Target, the protein component of ribonuclease P from an Acidobacteriota bacterium: MHGDEPYPLKPQGLPSNHRVRKRRDFERAYEEGKKVVTSEFALFARPNGLVHSRIGITTTRKLGTAVTRNKARRLVREAYRRHRNQIPTGFDFVFVVRSPLLDQKPSGLASILMAAAHQASQETVTA

Starting nanobody: DVQLQASGGGSVQAGGSLRLSCVASQNLSIFDNMGWYRQVPGSQRERVALIVEEITYYAGSVEGRFTISRDNAKNSIYLQMNNLKPEDSAVYYCRAKRGRSYWGQGTQVTVSS

Predicted complex (target, then binder):
């Protein structure tokens, strides 16, 4: 039946344990996390104590219709997935989408997202 | 150096309204987030409302009755408190975060039945 190998990640999605799902976890990321701002999103990164990172995506009604907000979520998830192996682990990454994200090509957004995630993860180390 | 000054507390009958104000000594754009917290004697300070990137979050006990807002031109955040209940009585604090937290001095809210 199932082999000994872990579940492969599906091409179109992230497993549920790799998503920030609870309202309280979003709030902790906002309240405690480090903020990195781009034109496409504001990113909040908070250490989560897990062996993997999780992604949360916030859209507002100012972004547009429900269809538009769902498109934004898909774009962020796909961008994250493309670089998942290169993005630091052990963080909750919460993205607050801004409208310029909707004009980005997937590869461009993926590069912007990866750079922001690295920046949000690296600044606390002091000798 | 960041300073926050909270005001607008007072005494009101149950069902009444108050508006709290918090003025920052810096542009609000420098902060990662801002919020309102409250504390009754003998209890831990609890978050009442949080504002980040125009997104608002509320404690379940105040949702639908309280509204946090921001006026960047006045370097201010507000808490509009409607339909006040005796259990809302507390010292209310504003908070702004930029790496560390900065706290305003408290303003007492007392709701009588």
């Amino acid at each position: 039946m199932h082999g000994d190998e872990p579940y492969p990640l599906k091409p179109q999605g992230l497993p549920s344990n790799h998503r920030v799902r609870k309202r309280r976890d979003f709030e902790r990321a906002y309240e405690e996390g480090k903020k990195v701002v781009t034109s496409e999103f504001a990113l909040f990164a908070r250490p989560n104590g897990l062996v993997h990172s999780r992604i949360g995506i916030t859209t507002t009604r100012k972004l547009g219709t429900a269809v538009t907000r769902n498109k934004a979520r898909r774009l962020v998830r796909e961008a994250y997935r493309r670089h998942r192996n290169q993005i630091p682990t052990g963080f909750d990454f919460v993205f607050v989408v801004r409208s310029p994200l909707l004009d980005q090509k997937p590869s461009g957004l993926a590069s912007i997202l990866m750079a922001a995630a690295h920046q949000a993860s690296q600044e606390t180390v002091t000798a | 150096d960041v300073q926050l000054q909270a005001s607008g507390g007072g005494s009101v009958q149950a069902g009444g309204s108050l508006r709290l104000s918090c003025v920052a000594s810096q542009n609000l754009s420098i902060f990662d987030n801002m919020g309102w917290y409250r504390q009754v004697p003998g209890s831990q300070r609890e978050r009442v409302a949080l504002i980040v990137e125009e997104i608002t979050y509320y404690a379940g006990s105040v949702e639908g009755r309280f509204t946090i807002s921001r006026d960047n031109a006045k370097n201010s955040i507000y808490l509009q408190m409607n339909n006040l209940k005796p259990e809302d009585s507390a010292v209310y604090y504003c908070r702004a975060k930029r790496g560390r937290s900065y706290w305003g001095q408290g303003t007492q809210v007392t709701v009588s039945s």

The target site combines a helix bearing E27, Y30, E31 and E32 with strands bearing K34, K35, V37, A42, F44, T58 and V96, and the loop residues G33 and R98. Numbering is sequential along each chain, without an antibody scheme. All structures and outcomes here are a model's predictions, plausible but untested by experiment. Each design is built from and compared with the reference, the best design so far, initially the starting nanobody.

## Design 1: Y57F

What does Y57F, removing a hydroxyl in CDR2, do?

Prediction: Binding is essentially unchanged in the model. The ring still lies against target E27 and Y30 but leaves R23, so neither the hydroxyl nor that contact seems necessary.

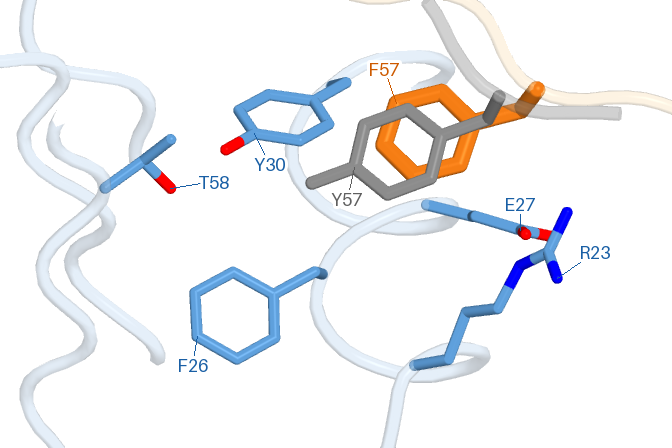
Y57F near target R23, E27 and Y30, with the old side chain gray, the new one orange and target residues blue. The close-ups each come from a single predicted structure, whose polar contacts are dashed; the text counts only contacts that most of the models share.

## Design 2: Y58R

How does Y58R, a positive charge at the next CDR2 position, fare?

Prediction: It ranks level with the reference. Both residues hydrogen-bond to target R23 through their own backbone, which probably makes the side chain unimportant.

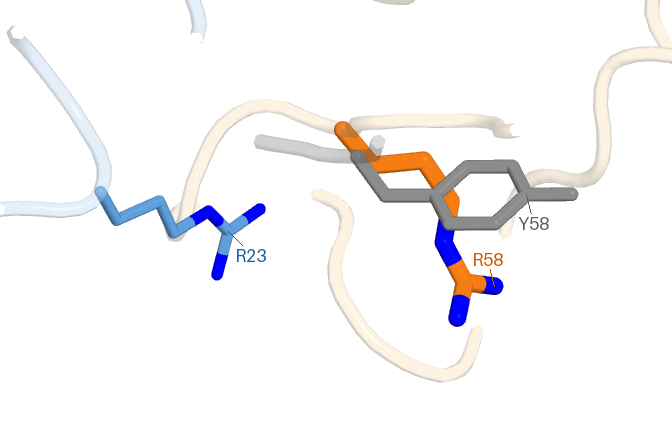
Y58R beside target R23.

## Design 3: I55T

What follows from I55T in CDR2?

Prediction: The design ranks worse. Isoleucine rests against target T58, T60 and V96, whereas with threonine the model cannot place the nanobody reliably. A smaller, more polar side chain probably covers this patch less well.

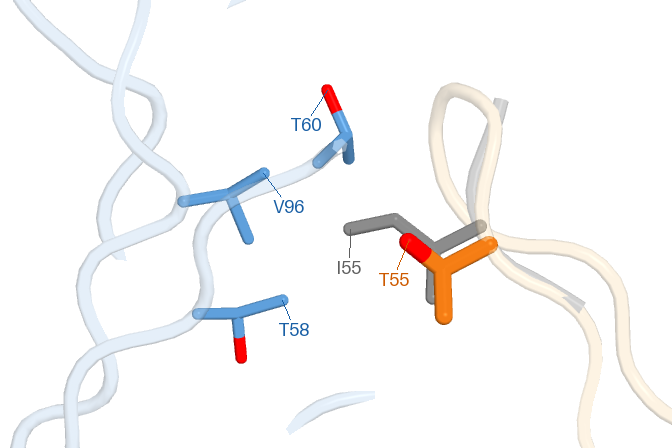
I55T with target T58, T60 and V96.

## Design 4: Y57N

What if Y57N replaces the ring with a small amide?

Prediction: There is no clear gain or loss. Asparagine touches only target E27, giving up R23 and Y30, while binder L50 picks up Y30 and E31. The ring appears dispensable, and the starting nanobody remains the reference.

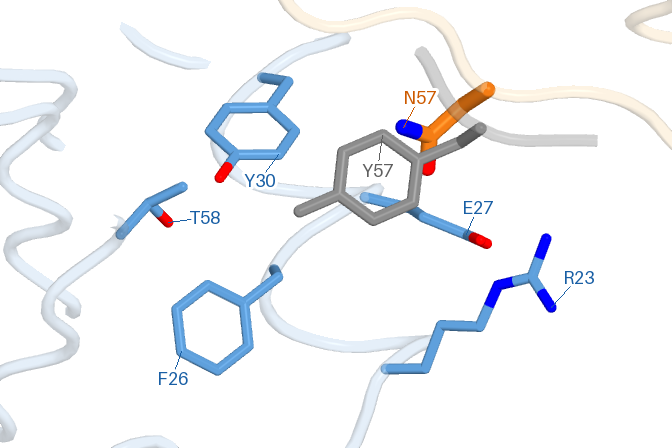
Y57N near target R23, E27 and Y30.

## Design 5: N33V and V52A

How do N33V in CDR1 and V52A in CDR2 act together?

Prediction: The modelled interface improves, and both substitutions enter the reference. Binder V33 trades asparagine's hydrogen bonds to the backbone of target Y30 and E31 for packing against those residues. Alanine retains valine's contacts with target Y30 and F44, and binder I55 now reaches Y30. This design alone cannot tell us which substitution helps.

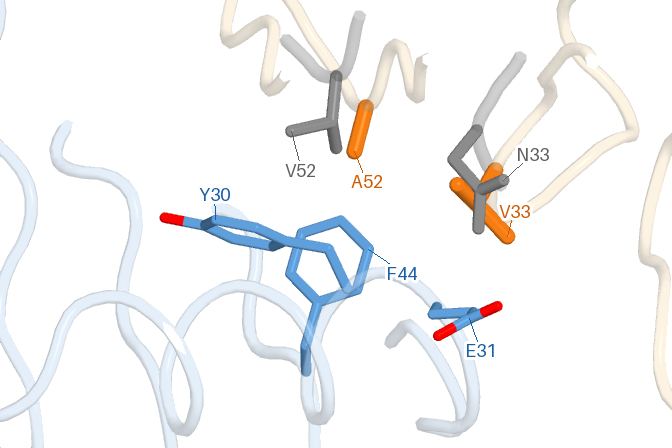
N33V and V52A with target Y30, E31 and F44.

## Design 6: D32L and E54R

What happens when D32L in CDR1 and E54R in CDR2 replace two acids?

Prediction: The result is a large predicted loss. In the reference, binder D32 lies against target K35 and binder E54 forms a salt bridge with target K62; the variant has no dependable binding orientation. Losing negative charge and adding positive charge near lysines could explain this, but the two effects cannot be separated.

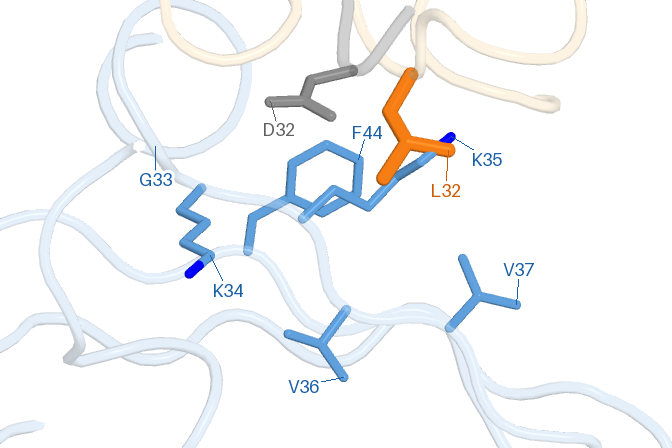
D32L, overlaid on the earlier design's pose, near target K34, K35 and V37.

## Design 7: D32E and A52D

What comes of pairing D32E with A52D?

Prediction: This design is far inferior by the score. Binder E32 still touches target K35, but binder D52 abandons target Y30 and F44 for a salt bridge with K35, while binder E53 loses its own bridge to that lysine. A charge may be ill suited beside the two rings, though the longer acid at 32 could also be responsible.

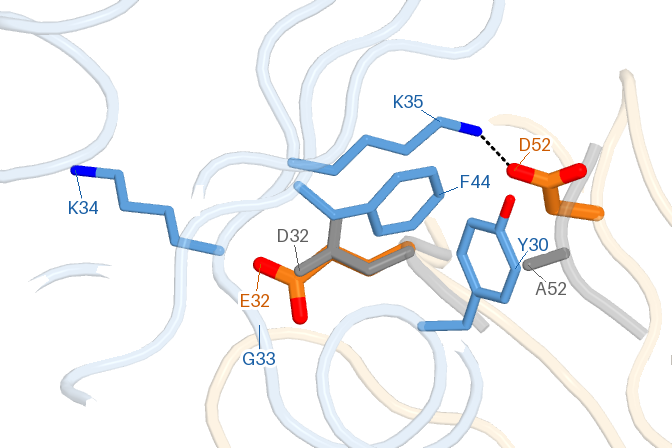
D32E and A52D with target Y30, K35 and F44.

## Design 8: I55L

Does the shape of the side chain matter in I55L?

Prediction: The ranking is about the same. Leucine keeps isoleucine's contacts with target Y30 and T58 and adds V96. Either branching pattern seems to supply enough hydrocarbon, and the reference retains isoleucine.

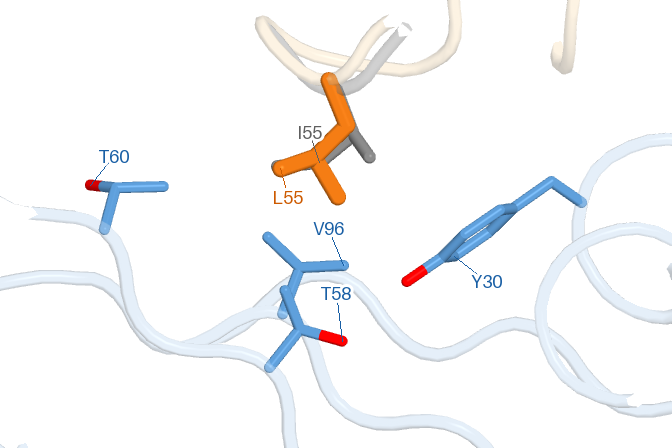
I55L among target Y30, T58 and V96.

## Design 9: K97R

What does K97R, exchanging one base for another in CDR3, change?

Prediction: Predicted binding is unchanged. Both side chains lie on target E32 and hydrogen-bond to the backbone of G33. Arginine also bonds to the backbone of target Y30 and E31, but binder R95 swaps its backbone bond with E31 for a salt bridge, so the changes may offset each other.

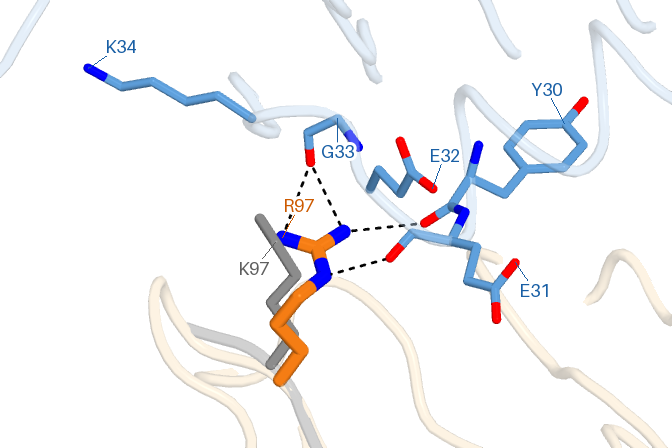
K97R beside target Y30, E31, E32 and G33.

## Design 10: D32H

How does D32H fare as a single substitution?

Prediction: The modelled interface deteriorates sharply. Histidine touches target K35 as aspartate does, but binder K97 loses its hold on target E32 and G33. A bulkier residue without the negative charge may fit poorly beside the lysine and disturb neighbouring contacts.

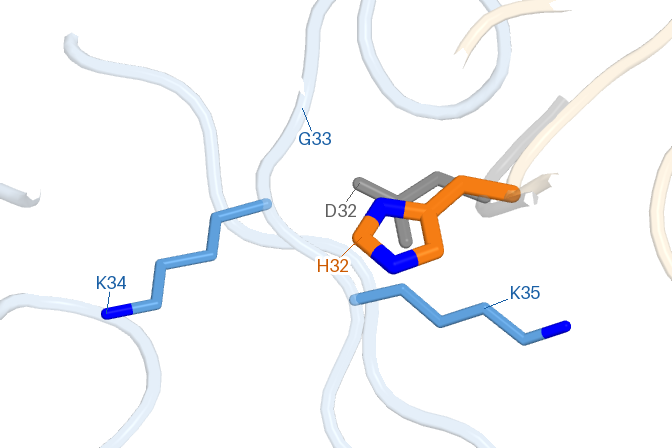
D32H near target G33, K34 and K35.

## Design 11: D32Y

And what of D32Y, with a larger ring?

Prediction: Predicted binding is reduced. Tyrosine touches target K34 as well as K35, while binder K97 again loses its bond to the backbone of target G33. The extra contact apparently does not replace what a compact acid offers near these lysines. Design 5 remains the reference.

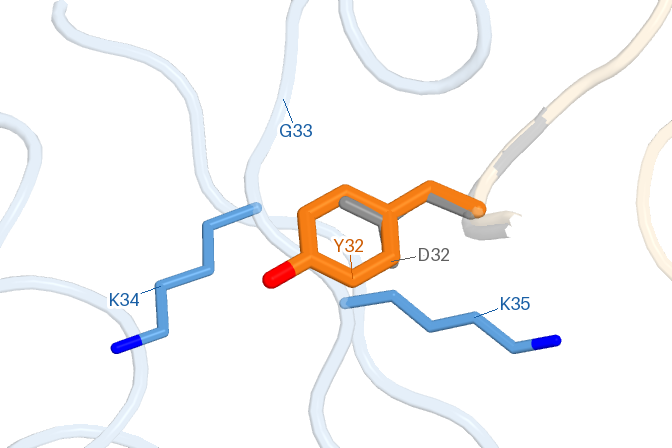
D32Y near target G33, K34 and K35.

## Design 12: V33N

What happens when V33N restores the original residue, with A52 still in place?

Prediction: The design is superior by the score and becomes the reference. Asparagine regains its hydrogen bonds to the backbone of target Y30 and E31, which valine's side chain cannot make. Binder S29 and D32 also gain hydrogen bonds with target K35, although binder E54, I55 and Y58 lose contacts with target K62, T58 and R23, respectively.

Only V52A now differs from the start, so that substitution accounts for the gain in design 5. Alanine may let the nanobody settle more comfortably against the target's aromatic rings.

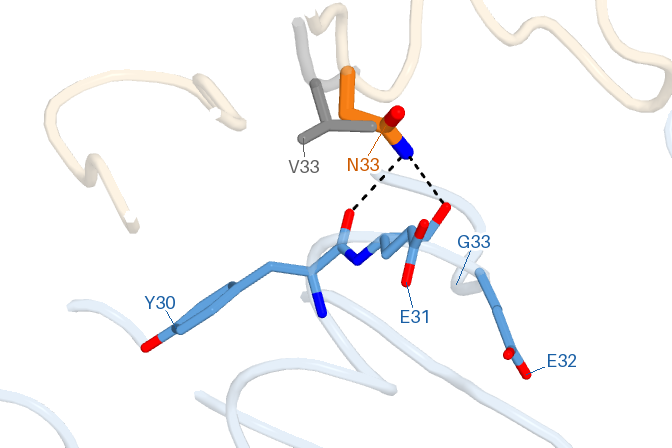
V33N beside target Y30, E31 and G33.

## Design 13: Y102I

What is the effect of Y102I in CDR3?

Prediction: It ranks neither better nor worse. Neither residue makes a lasting contact with the target, which probably explains the indifference.

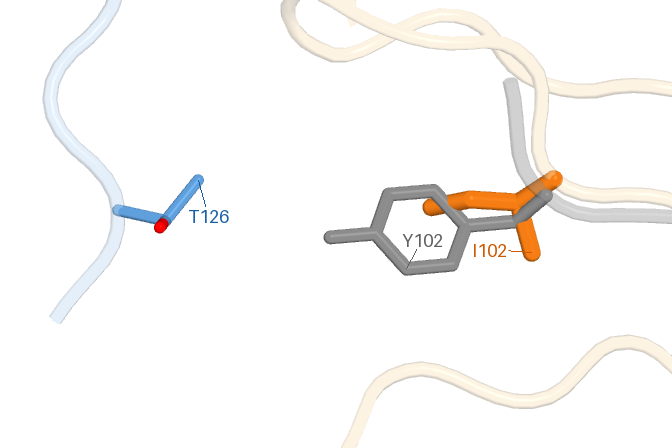
Y102I with target T126.

## Design 14: N33Q

What if N33Q lengthens the amide by one carbon?

Prediction: The modelled interface is about as good as before. Glutamine bonds to the backbone of target Y30 and G33 instead of Y30 and E31. Both amides can donate hydrogen bonds near the end of the helix, which may matter more than the exact partner. The reference keeps asparagine.

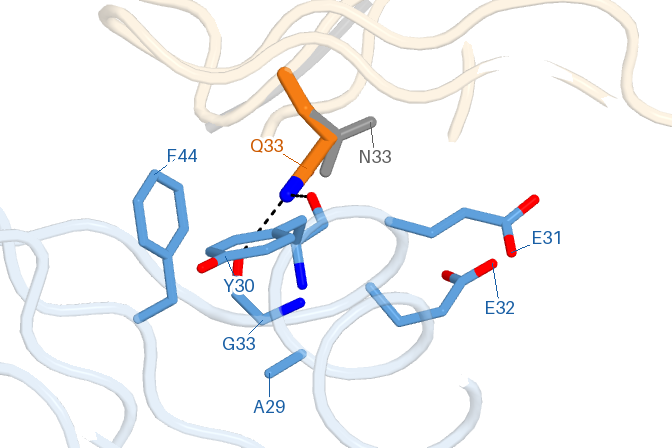
N33Q near target Y30, E31 and G33.

## Design 15: I55K

How does the site respond to I55K?

Prediction: The design ranks far worse. Lysine leaves target Y30 and V96, instead touching T58 and bonding to the backbone of T59. Binder S29 and D32 also lose their hydrogen bonds with target K35. Taken with threonine and leucine, this suggests that position 55 needs a sizeable nonpolar side chain.

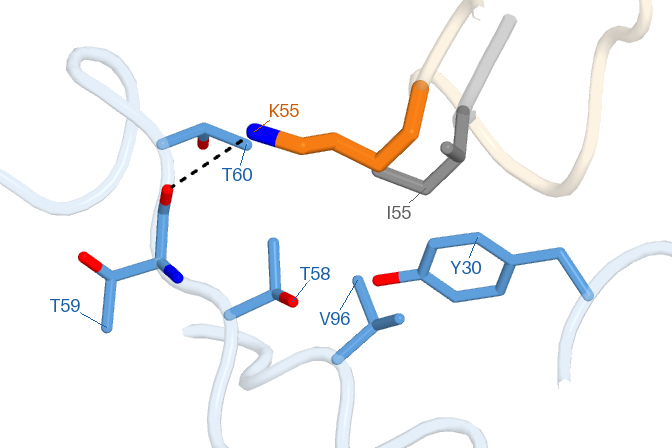
I55K among target Y30, T58, T59 and V96.

## Design 16: Y57L

What does Y57L, a branched hydrocarbon in place of the ring, do?

Prediction: It brings a predicted gain and becomes the reference. Leucine keeps target E27 and Y30 and lets go of R23, while binder E63 also loses its salt bridge with R23. Phenylalanine touches the same two residues without a gain, so the contacts do not explain the result. Leucine may fit the helix better, but it is also the only replacement here tested alongside A52.

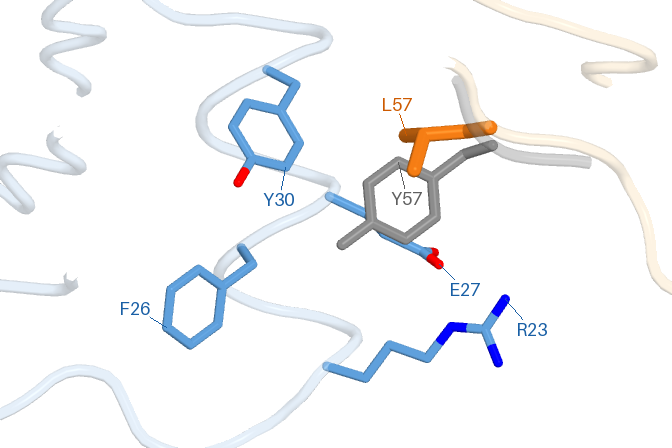
Y57L near target R23, E27 and Y30.

## What the target wants

The best design overall is design 16, carrying V52A and Y57L: DVQLQASGGGSVQAGGSLRLSCVASQNLSIFDNMGWYRQVPGSQRERVALIAEEITLYAGSVEGRFTISRDNAKNSIYLQMNNLKPEDSAVYYCRAKRGRSYWGQGTQVTVSS

It ranks far better than the start, and the model is confident of its interface.

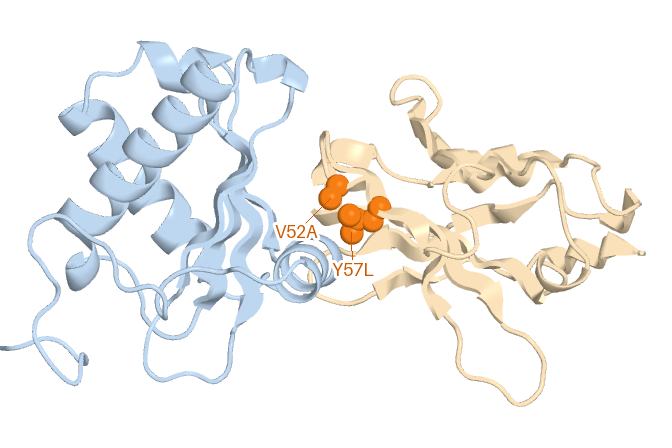
The final complex, with the target pale blue, the binder pale orange and the side chains changed from the start as orange spheres.

The predictions favor a nonpolar CDR2 core: a small alanine at 52 against target F44, isoleucine or leucine at 55 against target Y30 and V96, and leucine at 57 against target E27 and Y30.

Around that core, they favor aspartate at binder 32 beside target K34 and K35, an amide at 33 to bond to the target backbone, and lysine or arginine at 97 by target E32. Binder E53 forms salt bridges with target K35 and R98, and binder E54 with R98. Framework R47 pairs with target E27 and E31, and framework Y37 hydrogen-bonds to E31. These four positions contribute contacts, but none is tested alone.

Binder positions 58 and 102 tolerate the substitutions tried, and contact with target R23 appears optional. The predictions argue against threonine or lysine at 55 and histidine or tyrosine at 32. They also caution against an acid at 52 or a base at 54, although each of those is seen only together with a change at 32.